Biochemist: The target is the antitoxin SocA-like Panacea domain-containing protein from Kocuria sp. SM24M-10: MATAHDVAAYILAGNGPMTAMKLQKLCYYSQAFSLAWFNEPVFNNRIEAWTNGPVVRDLWLSHKGQFNVSEISEGKPEALSNRERGIIDAVLEAMGGLTGKQLSDRTHSEGPWAKNYDGDDAFPNGEITHEELAHYYRQVANA

The starting binder is this nanobody: DVQLQASGGGSVQAGGSLRLSCVASQNVSDLLVMGWYRQVPGSQRERVALIMANLLRYAGSVEGRFTISRDNAKNSIYLQMNNLKPEDSAVYYCRAISDGSYWGQGTQVTVSS

In silico complex, binder last:
């Protein structure tokens, strides 16, 4: 099983440095579309609903305090399967040109974040589950 | 493997319209990204329009003039090209991205001044 760090490292290797917010959202959408299209997660890391959108908590621990991220040293892009790389490439093609703010704003209008966001002071932050991701994004694909 | 067949190219006067079609060998709702790319000889292929779920993206040079759409019942996407300009002349390619990247054959669009 790949990890969110592997996905993040793959994204950075192909696209260079970016804001932490953008990196997080691209990892989020990679997972969301893997679940929606293939009913398989790319990673099992917990996703939480934070103020600025979904966050992969374990990945945040690796970059917290950084505005721009150039590498995630724990990540190994070679751990990703061909299907997983294909999903990430599709996300990068469609969304890689958007800013972190544009991606964050998009997540704010979507069910998985909106259902699980409990306010800025929440602890623990609400979890966005595999089932919610698969269901929501599959419905959007079929619309 | 996904097979894609693009059609609808042709010649038109500046200010005219054309509609490109791309038929996929499987349901287009099962493809993560579909879109249109174009290439003039000697240049790199450029992204024109994409659709992923309900996200539509356009190159700045075509925004407001071109519209991408999807018809799940016909396993097709379309590119409606309005107010065409000579600089829109190119070979247009349909692309699908899912478990890999798949390209259709190109269709020539030629816009005369």

Where does it sit?

Structural biologist: On a helical face, with CDR1 and CDR2 covering a hydrophobic patch around target Phe33, Trp37, Ala90 and Ala94. Beside it, target Glu93 makes salt bridges with binder Arg47 and Arg95 and a hydrogen bond with binder Tyr37. Numbering is sequential, not by an antibody scheme. Every structure, gain and loss here is computed rather than measured.

Biochemist: With the start as our reference, what does V33F+M52V+D99Y do?

Structural biologist: It is predicted to bind far worse. In the reference, binder Val33 and Met52 share target Ala90, and Met52 also reaches Phe33, Val91 and Ala94. The candidate has no reliable placement, so its contacts can't explain the loss.

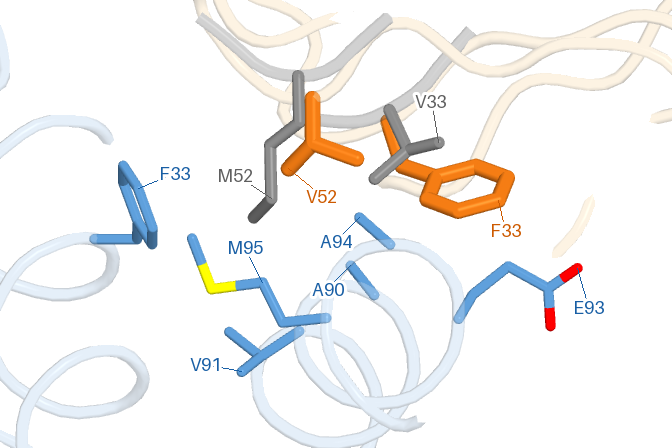
M52V and V33F overlaid on the reference pose near target Phe33, Ala90 and Ala94, with old side chains gray, new ones orange and target residues blue. The close-ups each come from a single predicted structure, whose polar contacts are dashed; the text goes by what most predictions agree on, which may be fewer bonds.

Biochemist: And N54F+L55S+I97F?

Structural biologist: Predicted binding is much worse. Binder Phe54 gains aromatic neighbours but gives up the hydrogen bond to target Arg106, while Ser55 loses leucine's packing against target Ala94 and Met95. Binder Phe97 adds target Asp89. The extra packing apparently doesn't repay the losses.

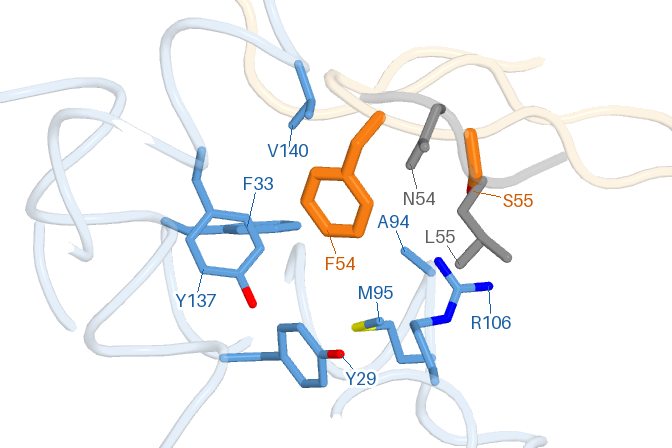
N54F and L55S beside target Phe33, Met95, Arg106 and Val140.

Biochemist: What about M52V+I97K+S98M?

Structural biologist: That is predicted to be very harmful, and no dependable pose emerges. Valine may fall short of the patch binder Met52 covers, and lysine puts a charge where binder Ile97 rests against target Ala90 and Glu93.

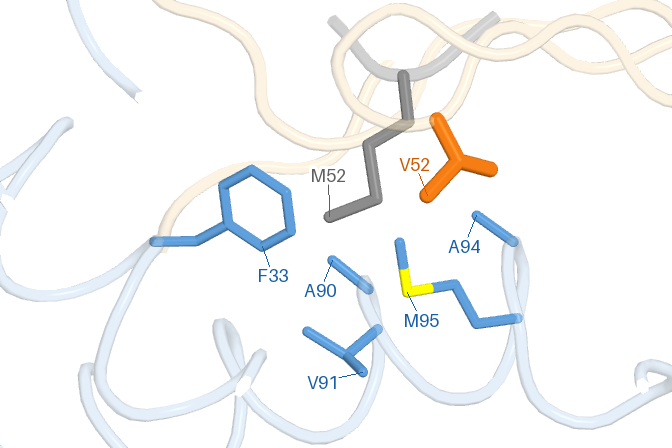
M52V overlaid on the reference pose near target Phe33, Val91 and Ala94.

Biochemist: How does L32V+R57W+D99Y fare?

Structural biologist: It is expected to bind far worse. Binder Leu32 normally lies against target Trp37, Ile87 and Ala90, and binder Arg57 hydrogen-bonds to the target's Ala94 backbone. Both interactions could suffer, but the new arrangement is too uncertain to tell.

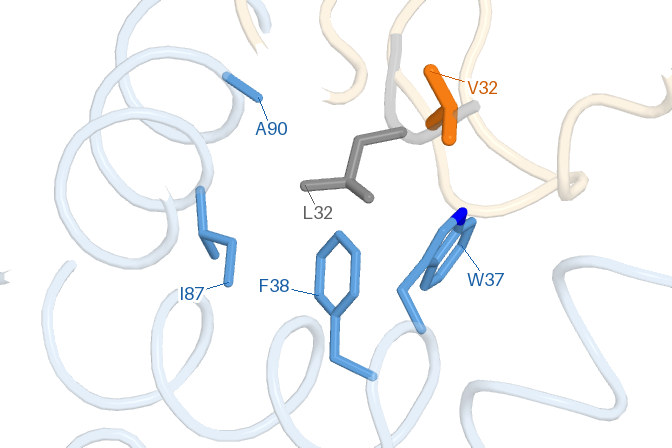
L32V overlaid on the reference pose near target Trp37, Ile87 and Ala90.

Biochemist: And N54D+R57V?

Structural biologist: This pair is predicted to bind better and becomes the reference. Binder Asp54 turns a hydrogen bond with target Arg106 into a salt bridge, though near the like-charged Glu110. Binder Val57 loses the backbone bond and only grazes target Ala94. The charge pairing plausibly drives the gain, but neither replacement appears alone.

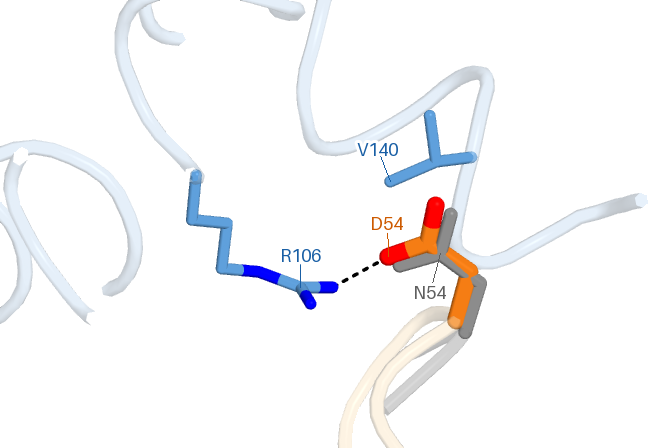
N54D beside target Arg106 and Val140.

Biochemist: What does L32Y+M52F do from there?

Structural biologist: It is predicted to bind worse. Binder Tyr32 trades target Phe33 for Phe38 and Gly86, and binder Phe52 adds target Trp37 and Met95. However, binder Ser29 loses its backbone hydrogen bond to target Trp37, and binder Asp30 its salt bridge to target Arg138. The rings may displace CDR1.

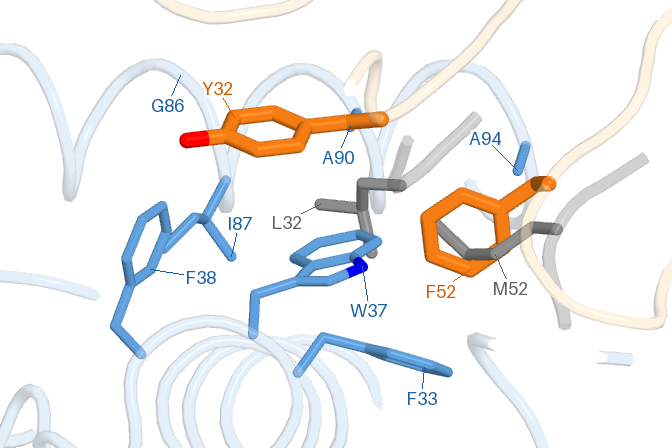
M52F and L32Y among target Phe33, Trp37, Phe38 and Ala90.

Biochemist: How about D30N+L31Y+L55I?

Structural biologist: The prediction is much worse binding. Binder Asn30 reduces the salt bridge with target Arg138 to a hydrogen bond, and binder Ile55 loses target Ala94, perhaps because it branches closer to the backbone. New backbone hydrogen bonds from binder Asn30 and Tyr31 to target Trp37 don't seem to compensate.

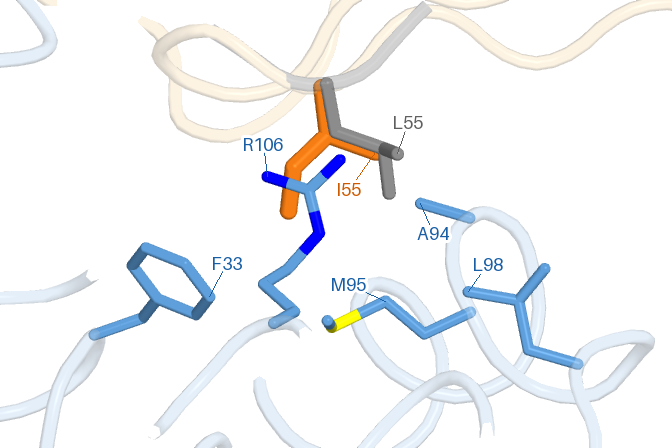
L55I beside target Ala94, Met95 and Arg106.

Biochemist: And S29A+L50I+A53P?

Structural biologist: Together they are predicted to be very harmful, leaving no trustworthy pose. Proline might distort CDR2, or isoleucine might spoil the fit of binder Leu50 against target Glu93 and Ala94.

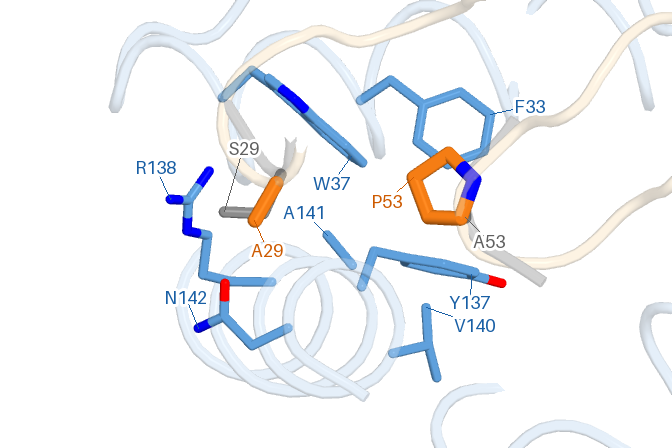
A53P and S29A overlaid on the reference pose near target Trp37, Val140 and Ala141.

Biochemist: What happens with S29Y+D30S+I97V?

Structural biologist: It is predicted to bind far worse. Binder Tyr29 finds target Asn142, but the bonds from positions 29 and 30 to target Trp37 and Arg138 disappear. Binder Val97, a carbon shorter than isoleucine, no longer holds target Ala90 and Glu93.

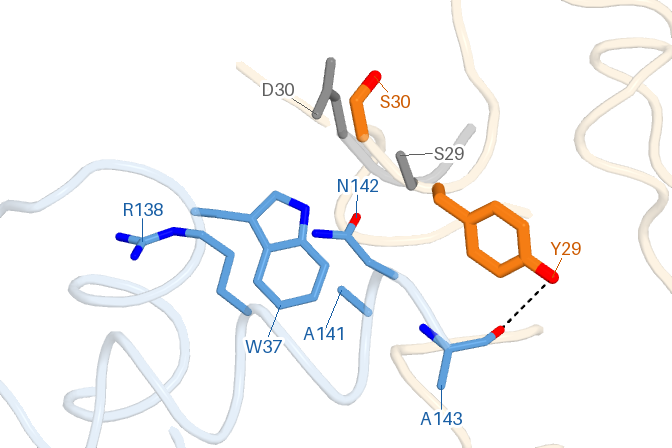
S29Y and D30S near target Trp37, Arg138 and Asn142.

Biochemist: And L32Y+S101D?

Structural biologist: The pair is predicted to be harmful. Binder Tyr32 again reaches target Phe38, and binder Asp30 again loses its salt bridge, suggesting that tyrosine fits awkwardly in this version of the loop. Like the serine, binder Asp101 makes no lasting contact.

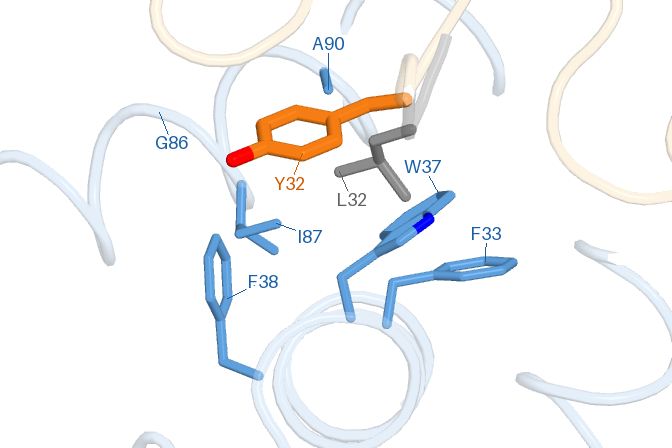
L32Y among target Trp37, Phe38 and Ile87.

Biochemist: What about L31N+L32K+R95L?

Structural biologist: Binding is expected to be far worse, with no convincing placement. Lysine brings charge to the hydrophobic seat of binder Leu32, and binder Leu95 cannot form a salt bridge with target Glu93. Either could be costly.

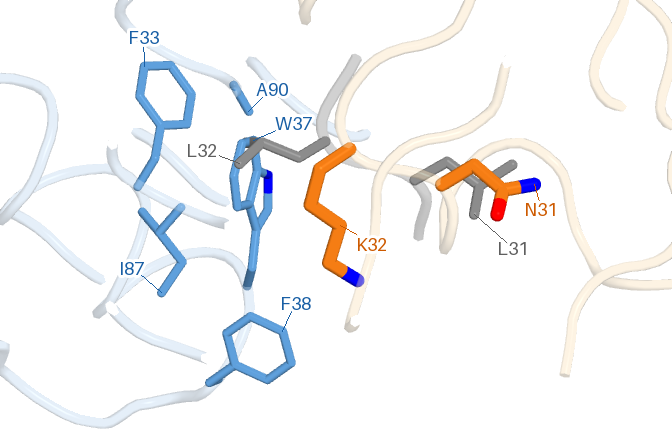
L32K and L31N overlaid on the reference pose near target Phe33, Trp37 and Ile87.

Biochemist: How does D30L+L32Y+V33A fare?

Structural biologist: It is predicted to be helpful and becomes the reference. Binder Tyr32 lies against target Trp37, Phe38, Gly86 and Ile87, while binder Ala33 only brushes target Ala90. Binder Leu30 gives up the salt bridge, and Ser29 its hydrogen bond. Since tyrosine also appears in losing candidates, its neighbours probably matter: the smaller alanine may give it room to settle.

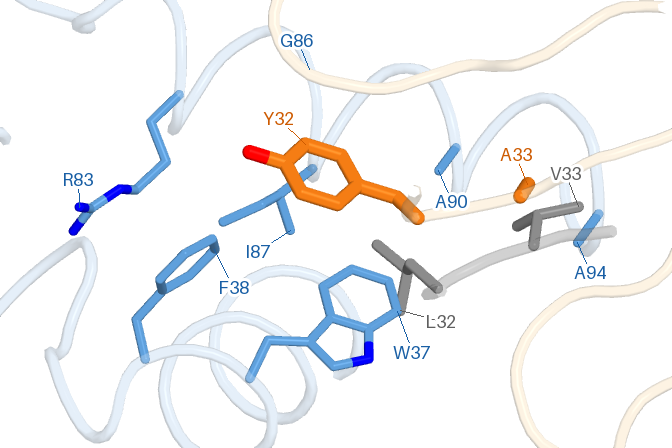
L32Y and V33A near target Trp37, Phe38, Ile87 and Ala90.

Biochemist: And M52V+D54I+R95H?

Structural biologist: That is predicted to bind much worse, and its pose is unresolved. It shortens binder Met52 over the hydrophobic patch, replaces binder Asp54 beside target Val140, and offers target Glu93 a mostly neutral histidine instead of arginine. The effects can't be separated.

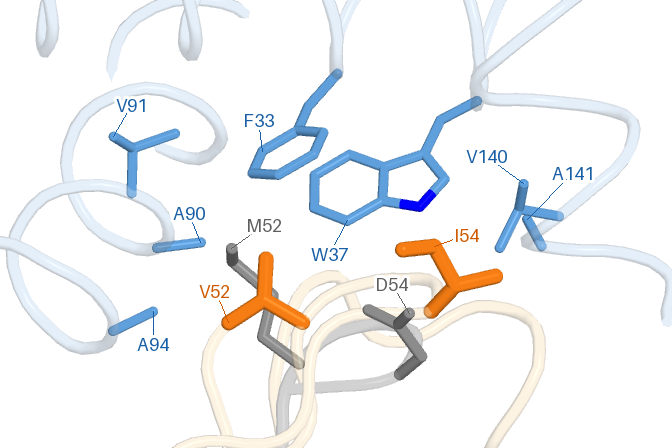
M52V and D54I overlaid on the reference pose near target Phe33, Trp37 and Val140.

Biochemist: What about M52F+S101D?

Structural biologist: This candidate is predicted to bind better and is carried forward. Binder Phe52 meets the same target residues as methionine, Phe33, Trp37, Ala90, Val91 and Ala94, and binder Asp101 has no steady partner, so the contacts don't explain the gain. The ring may fill the patch more snugly. Both replacements appear in earlier losses, so the remodelled CDR1 may matter.

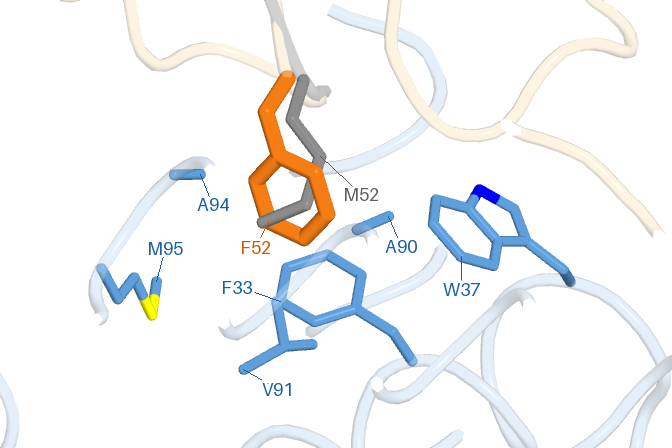
M52F among target Phe33, Trp37, Val91 and Ala94.

Biochemist: And R95N+D99S?

Structural biologist: It is predicted to be very harmful. Binder Asn95 loses the salt bridge to target Glu93, and binder Ser99 only skims target Arg83, where aspartate packs. The backbone hydrogen bond between binder Asp54 and target Val140 also goes. The lost charge pair is a likely contributor.

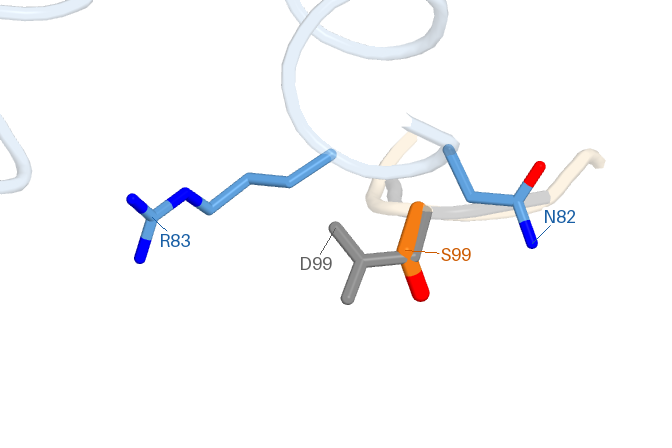
D99S near target Asn82 and Arg83.

Biochemist: Which design comes out best overall?

Structural biologist: The one carrying D30L+L32Y+V33A+M52F+N54D+R57V+S101D, which has a confidently modelled interface and is predicted to bind far better than the start: DVQLQASGGGSVQAGGSLRLSCVASQNVSLLYAMGWYRQVPGSQRERVALIFADLLVYAGSVEGRFTISRDNAKNSIYLQMNNLKPEDSAVYYCRAISDGDYWGQGTQVTVSS

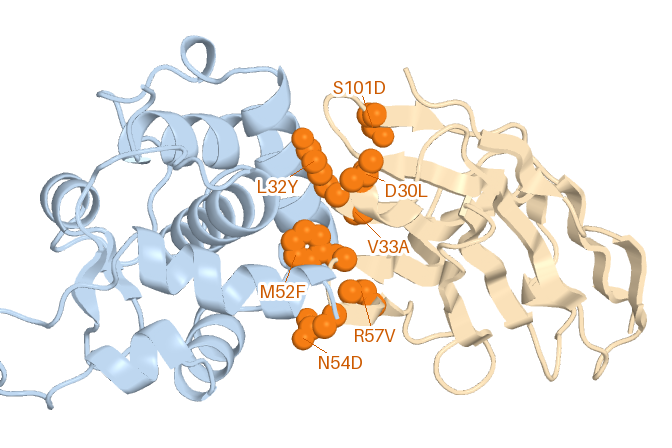
The final complex, with the target pale blue, the binder pale orange and side chains that differ from the start as orange spheres.

Biochemist: So what does this target want from a binder?

Structural biologist: The predictions favor broad hydrophobic cover of target Phe33, Trp37, Phe38 and the helix from Gly86 to Met95. Binder Tyr32 and Phe52 supply it, in the company of Leu30 and a small Ala33, with Leu50, Leu55 and Ile97 packing alongside. Around that patch they favor complementary polar groups: binder Arg47, Arg95 and Tyr37 at target Glu93, and binder Asp54 at target Arg106.

They disfavor valine at binder positions 32, 52 or 97, lysine at 32 or 97, and replacing Leu55 or Arg95, although each warning comes from combined replacements. Aromatic rings at 32 and 52 are favored only in some surroundings, so they are best judged together with their neighbours.